Side-chain changes in a nanobody against a DUF4376 protein

The site on this DUF4376 domain-containing protein from Burkholderiaceae presents a mixed chemical problem. A binder must cover a helix on which nonpolar and charged side chains lie side by side, while also meeting the backbone hydrogen-bonding groups of nearby strands and loops.

Target sequence: MYEDETFNVGAGGYTFRVRVEADDSMGAPWEEHDGHGEVSGWTTRDKRPGEIVLSSDRWSKRYYDVQASMKIARRDGWGLGDDDRAALVKSLAEKRVVRKATYHVENGIRQDKVETVELPGRDPAKPLTRGEITAEAVRRDFEYLRRWCADQWHWVGLVVELLDGEGESVGGVSDSLWGMESGRDDYLQETAQGMADGLAAGLQREARERMYWNARDVETV

Starting nanobody (VHH, 121 residues): QVQLVESGGGLVQAGGSLRLSCTASGYGFRIVAMAWYRQAPGKERELVAAIIGGDDLIYADSVKGRFTISRDNTKNTVSLQMDSLKPEDTAVYYCNALGTNRSNGGFRSFWGQGTQVTVSS

A model of the two together, with the target as the first chain:
């Protein structure tokens, strides 16, 4: 789900509209949250060994330090869930075709050659090593951050509001939550349902209290 | 402004039955709950039954098992089926609707004019 999308959820016999809106208050994920690898500032320097380009503009680059991030991942116990481990096993088991640059010397002259070589896949019956899990977790962290830098996802918020019987918003009965990732549809839908459930419970609690104490009310303008 | 119209009251012998009905109409409010209250002469008005949202129900202890509140899913109409009526059920019965202001969400109650139920022994 992305900004400008809307959908409805039901809770407690009420209907709510959910709007997905851009969250312009959130910045780079590694600045907003812990648990990411090491990212450089914007710089004109060349990359160091173990760094890869995370983002670039016309004059400068931002680097992801894979070596430092592997140390962080080992220290902090980065891992993969069961489905992700299964996918990694399958991915590593595939044969790979790579281009290999080799050379030989003939009559004192270097002769360069590029060959296509087929490498065997990993034995899928072997348990994943900790190093294999850590390397994949770091690769996924890099890809997550790279996709953000490339505008392939962005920060969004959910705005949930009560609708009347004609589908129009009822002012003053709403909730919002910000700083969520676009494109995580199951999570966004579950979060919106929870927000609607909370609003419905609040309405029901308030209405129940008012009905209980309402015996002597006279209508006021 | 929301207006409520009640019907179905009258005189009945003890042990008999009546069905009250109430229809809400108007503009500016989202009806979030409907209820029946009653008031006998010289007594305070009391909640008899309420329906909140879809199916959240309240009954006074004195009417549980004898009265049933229900709502027409296609209309703003609430009904009260009153069975096994007793002389102490004699009262003016008032329909109430609780609404939220469509502009600001503020709660407001709306009352019907009342309908007399008299149970003779």
């Amino acid at each position: 789900m992305y900004e400008d999308e809307t959908f409805n959820v039901g809770a407690g016999g009420y209907t709510f509209r959910v709007r997905v809106e851009a969250d312009d208050s959130m910045g780079a994920p590694w600045e907003e949250h812990d648990g990411h690898g090491e990212v450089s500032g914007w710089t004109t320097r060349d990359k160091r060994p173990g760094e890869i380009v995370l983002s670039s503009d016309r004059w400068s680059k931002r680097y992801y330090d894979v070596q430092a991030s592997m140390k962080i991942a080992r220290r902090d116990g980065w891992g993969l869930g069961d489905d992700d481990r299964a996918a990694l096993v399958k991915s590593l088991a595939e044969k790979r075709v790579v281009r290999k640059a080799t050379y030989h010397v003939e009559n004192g002259i270097r002769q360069d050659k590029v060959e296509t070589v087929e490498l065997p896949g990993r034995d899928p019956a072997k348990p994943l090593t900790r190093g294999e899990i850590t390397a994949e977790a770091v690769r996924r962290d890099f890809e997550y951050l790279r996709r953000w830098c490339a505008d392939q996802w962005h920060w969004v918020g959910l705005v949930v509001e009560l609708l009347d019987g004609e589908g129009e918003s009822v002012g003053g009965v709403s909730d919002s939550l910000w700083g969520m990732e676009s494109g995580r549809d199951d999570y966004l839908q579950e979060t919106a349902q929870g927000m609607a459930d909370g609003l419905a419970a609040g309405l029901q609690r308030e209405a129940r209290e008012r009905m209980y104490w309402n015996a002597r009310d006279v209508e006021t303008v | 402004q929301v207006q409520l119209v009640e019907s179905g009251g009258g005189l009945v012998q003890a042990g008999g039955s009546l069905r009250l009905s109430c229809t809400a109409s108007g503009y500016g409010f989202r009806i979030v709950a409907m209820a029946w209250y009653r008031q006998a002469p010289g007594k305070e008005r009391e909640l008899v039954a309420a329906i909140i949202g879809g199916d959240d129900l309240i009954y006074a202890d004195s009417v549980k098992g004898r009265f049933t509140i229900s709502r027409d899913n296609t209309k703003n109409t609430v009904s009260l089926q009153m069975d096994s009526l007793k002389p102490e059920d004699t009262a003016v019965y008032y329909c109430n609707a609780l609404g939220t202001n469509r502009s600001n969400g503020g709660f407001r109650s709306f009352w019907g004019q009342g309908t007399q139920v008299t149970v003779s022994s």

All structures and outcomes here are computed predictions, with no binding measurements behind them. Numbering runs sequentially along each chain and follows no antibody scheme.

At the start, the binder's CDR2, CDR3 and framework lie against the target helix from Q204 to A215, and all three CDRs reach neighbouring loops or strands. Each mutant is made from, and compared with, the best design so far, called the reference. Only an improvement is carried forward.

(1) D56T, in CDR2, is predicted to be damaging. Binder D56 forms a salt bridge with target R208, which neutral threonine cannot reproduce. The mutant has no reliable pose, so the lost charge pair is an inferred cause.

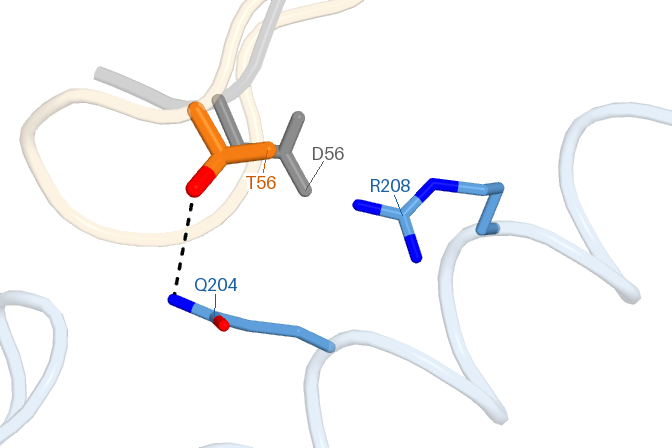
D56T near target Q204 and R208, with the old side chain gray, the new one orange and target residues blue. Throughout, dashed lines are the polar contacts of just the one model drawn; the text counts only contacts that most of the models share.

(2) The CDR2 mutant I52Y is expected to be a weaker binder. Isoleucine rests against target Q204, A207 and R208. Tyrosine may be too bulky to sit so close to the helix, although its own contacts cannot be assigned with confidence.

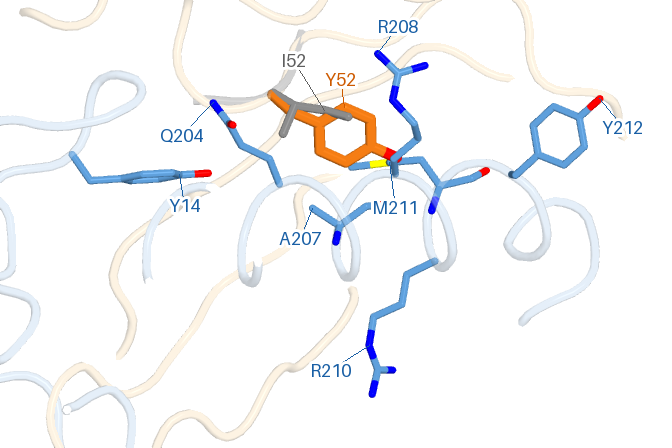
I52Y laid onto the earlier design's pose, with target residues including Q204, A207 and R208.

(3) A33I, in CDR1, is expected to hurt. The alanine only grazes target A207 and M211, but light contact need not mean spare room. The mutant's placement is uncertain, and crowding by the branched side chain is one possible explanation.

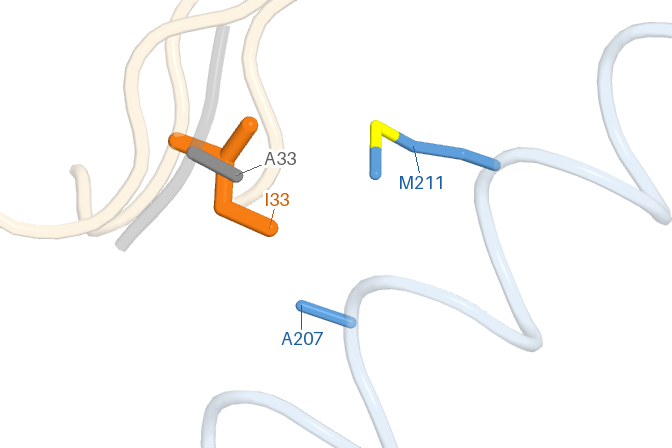
A33I beside target A207 and M211.

(4) F107W, in CDR3, is predicted to be advantageous and becomes the reference. Phenylalanine lies against target E206 and R210, whereas tryptophan keeps these partners and also reaches L203 and A207. The larger indole ring probably helps by covering nonpolar helix surface next to the charged side chains.

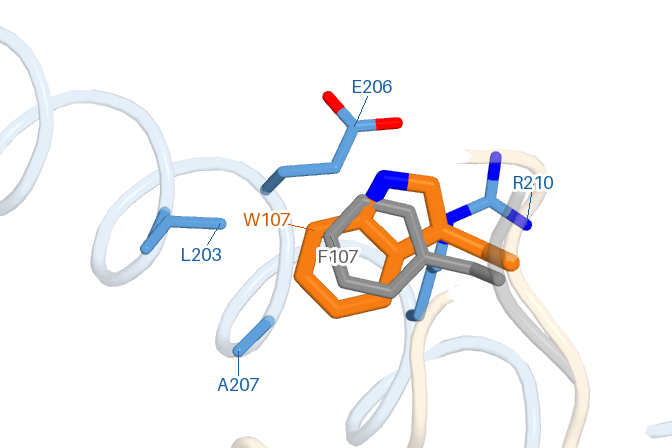
F107W with target L203, E206, A207 and R210.

(5) A weaker binder is expected from D56N. Asparagine nearly matches aspartate in shape but lacks the charge that pairs with target R208. No dependable pose emerges, yet so conservative a change suggests that the charge itself matters.

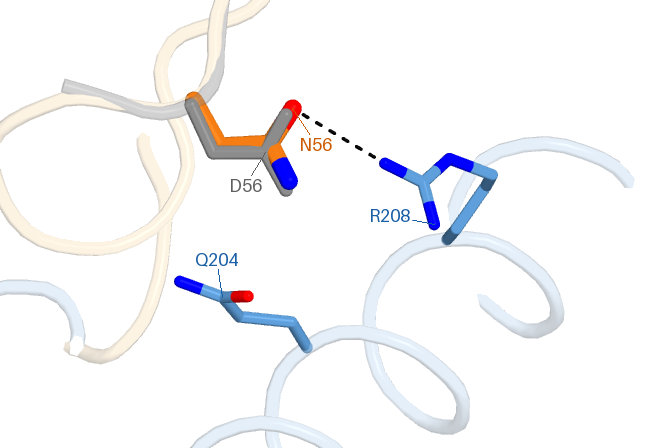
D56N near target Q204 and R208.

(6) R102H, in CDR3, is predicted to be tolerated, with no gain, and the reference keeps arginine. The salt bridge to target D164 gives way to simple packing on that residue. The hydrogen bond to target G171 survives, as it joins backbone to backbone.

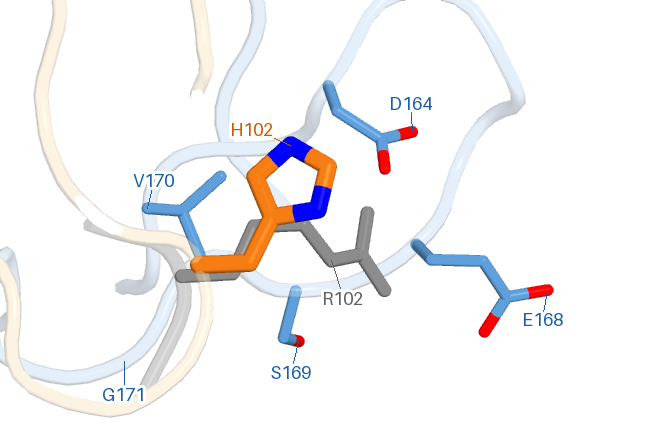
R102H with target residues including D164, V170 and G171.

(7) The CDR3 change L98S is predicted to be severely damaging. Leucine sits against target A207, R210 and M211, a patch offering a methyl group, an arginine's hydrocarbon stem and a thioether. Small, polar serine would presumably leave this surface poorly covered, though the mutant cannot be placed reliably.

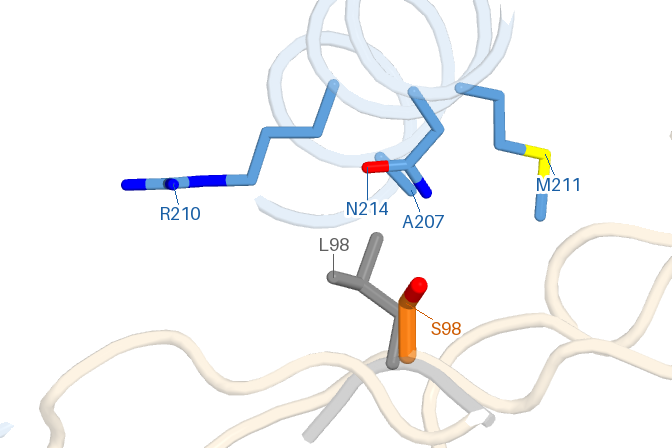
L98S with target A207, R210, M211 and N214.

(8) D56H is expected to hurt. Histidine offers target R208 no negative charge, and the modelled arrangement is doubtful. Threonine, asparagine and histidine differ in shape yet all fall short, which points to the missing salt bridge as their shared defect.

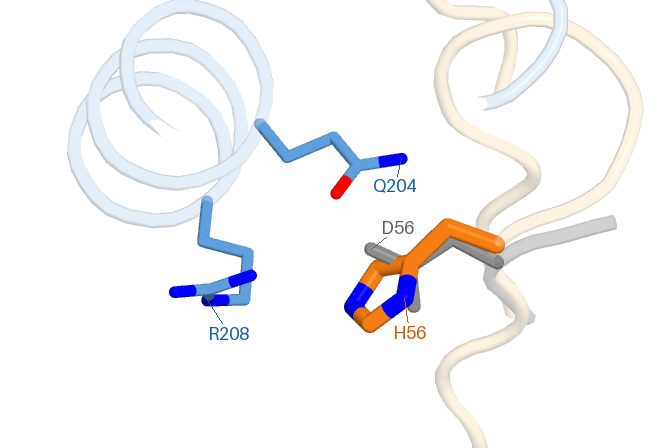
D56H near target Q204 and R208.

(9) R102S is expected to bind about as well as the reference and is not retained. Serine gives up contact with target D164 while preserving the backbone bond to G171. The arginine's salt bridge therefore appears dispensable, unlike the one made by binder D56.

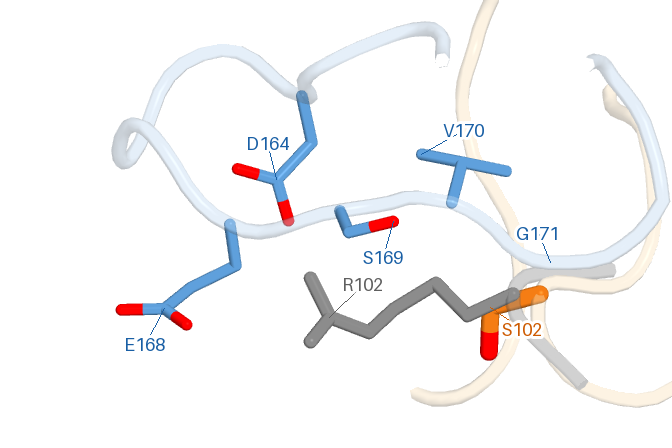
R102S with target residues including D164, V170 and G171.

(10) L98Y is predicted to be tolerated, leaving the reference unchanged. Tyrosine covers target A207, R210 and M211 as leucine does, suggesting that a large hydrophobic surface is the requirement here. Elsewhere, binder I58 gains contact with target Y212, binder A35 loses target M211, and binder R102 and G105 lose their backbone bonds to target G171. These shifts may offset one another.

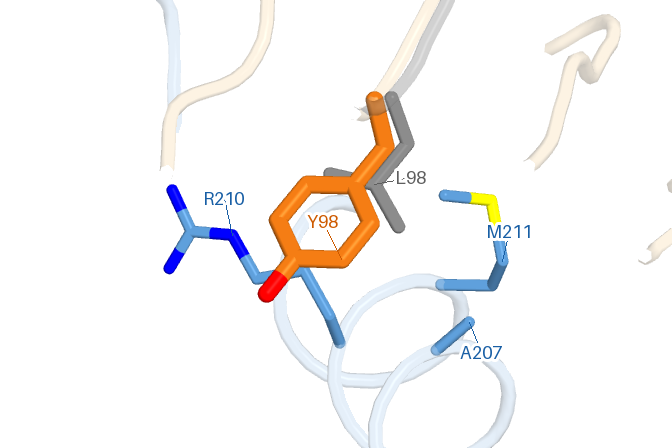
L98Y with target A207, R210 and M211.

(11) W107Y is expected to give a weaker binder. Tryptophan spans target L203, E206, A207 and R210. Tyrosine remains aromatic, but its smaller ring may cover less of that stretch, an idea the uncertain pose cannot confirm.

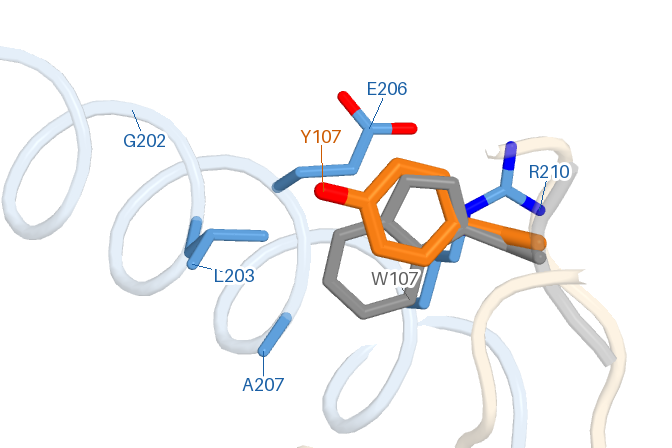
W107Y with target G202, L203, E206, A207 and R210.

(12) W107Q is expected to hurt badly. Flexible, polar glutamine removes the flat ring that lies across the target helix from L203 to R210, and no trustworthy complex results. The larger penalty than with tyrosine fits a need for broad aromatic surface.

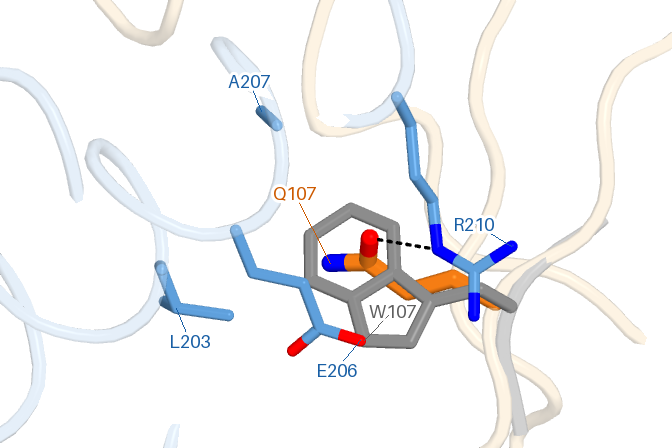
W107Q with target L203, E206, A207 and R210.

(13) A33W is predicted to be highly damaging. In the current reference, the alanine fits against target M211. The mutant's position is unresolved, but the penalty grows from isoleucine to tryptophan, as it would if space here were tight.

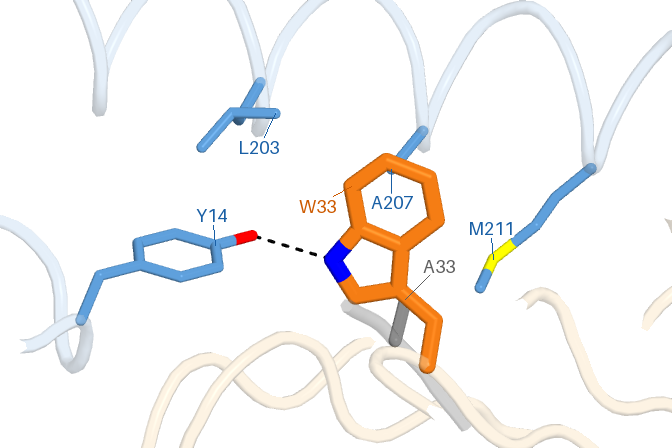
A33W with target Y14, L203, A207 and M211.

(14) R102K is expected to be a stronger binder, and the change joins F107W in the reference. Lysine keeps the salt bridge with target D164 and the backbone bond to G171, and adds packing against D164. Since histidine and serine are tolerated, charge alone is an unlikely explanation. Lysine may simply fit this loop better while pairing with the aspartate.

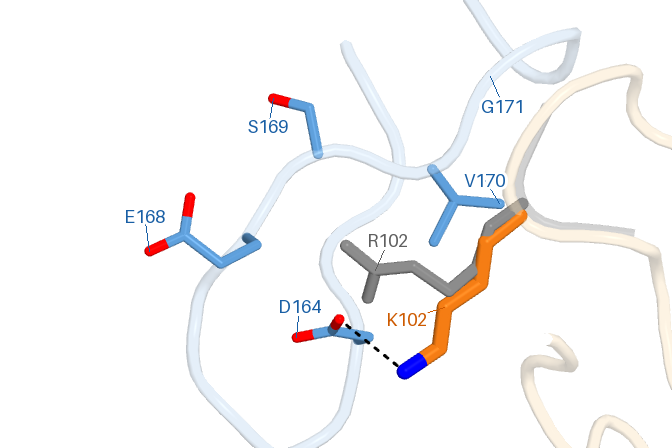
R102K with target residues including D164, V170 and G171.

(15) A much weaker binder is expected from I52T. Isoleucine now contacts target M211 as well as Q204, A207 and R208. Threonine is similarly branched but smaller and polar, so lost hydrophobic packing is the likely cause, though there is no firm pose to inspect. Together with I52Y, this suggests that both size and polarity matter.

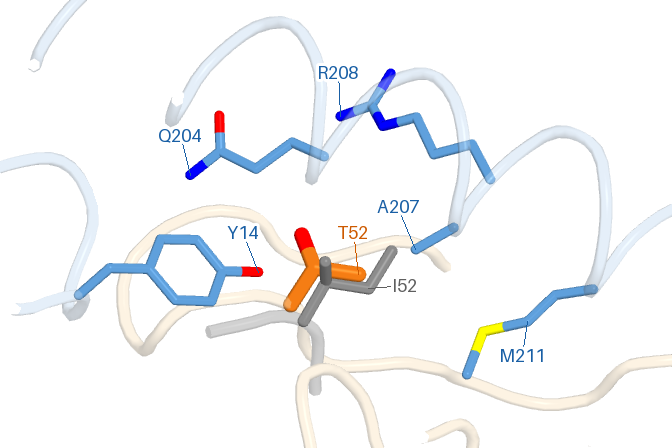
I52T with target Y14, Q204, A207, R208 and M211.

(16) T100V, in CDR3, is expected to help and is kept. Threonine brushes target V170, while valine lightly touches both V170 and V173. Replacing a hydroxyl with a methyl group may suit these nonpolar neighbours. However, the contacts are marginal and binder E44 loses a salt bridge with target R216, so they do not fully explain the gain.

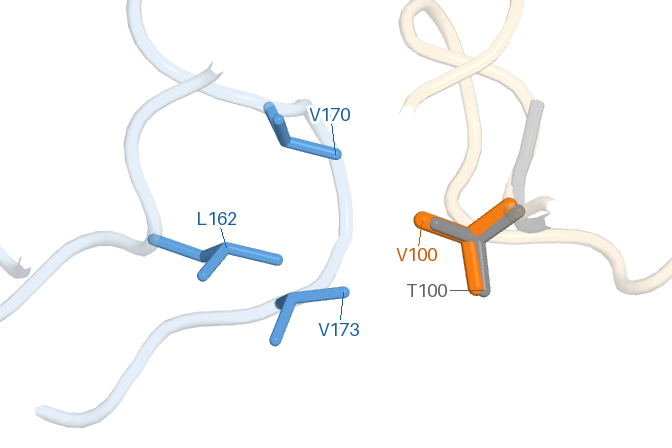
T100V with target L162, V170 and V173.

The best design combines T100V, R102K and F107W, all in CDR3. It is predicted to be far better than the starting nanobody, and its interface is modelled with moderate confidence.

Final sequence: QVQLVESGGGLVQAGGSLRLSCTASGYGFRIVAMAWYRQAPGKERELVAAIIGGDDLIYADSVKGRFTISRDNTKNTVSLQMDSLKPEDTAVYYCNALGVNKSNGGWRSFWGQGTQVTVSS

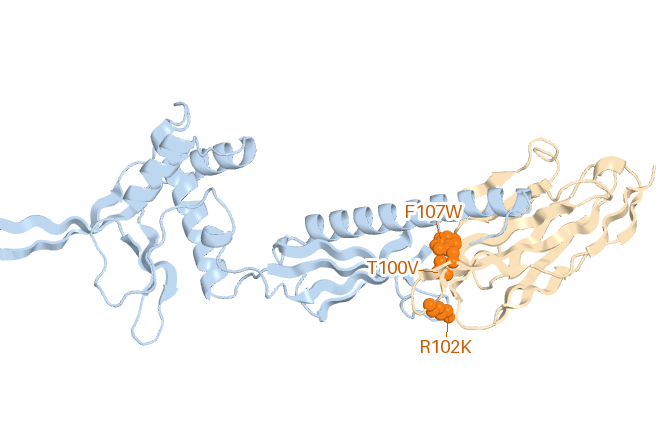
The final complex, with the target pale blue, the binder pale orange and the side chains changed by T100V, R102K and F107W as orange spheres.

The predictions favor a binder that covers the target helix from L203 to M211 with well-fitted hydrophobic side chains. On the binder, this means tryptophan at 107, isoleucine at 52, and leucine or tyrosine at 98, with a small alanine at 33 and a negatively charged aspartate at 56 facing target R208. Beside the target loop, lysine is favored at the otherwise permissive binder position 102, and valine at 100. Hydrogen bonds from binder R30, V32, Y37, G54, N96, G105 and S109 appear in both the starting and final models, but their importance is untested. The changes to avoid are added bulk at 33, tyrosine or threonine at 52, loss of the charge at 56, a small polar residue at 98, and a smaller ring or no ring at 107.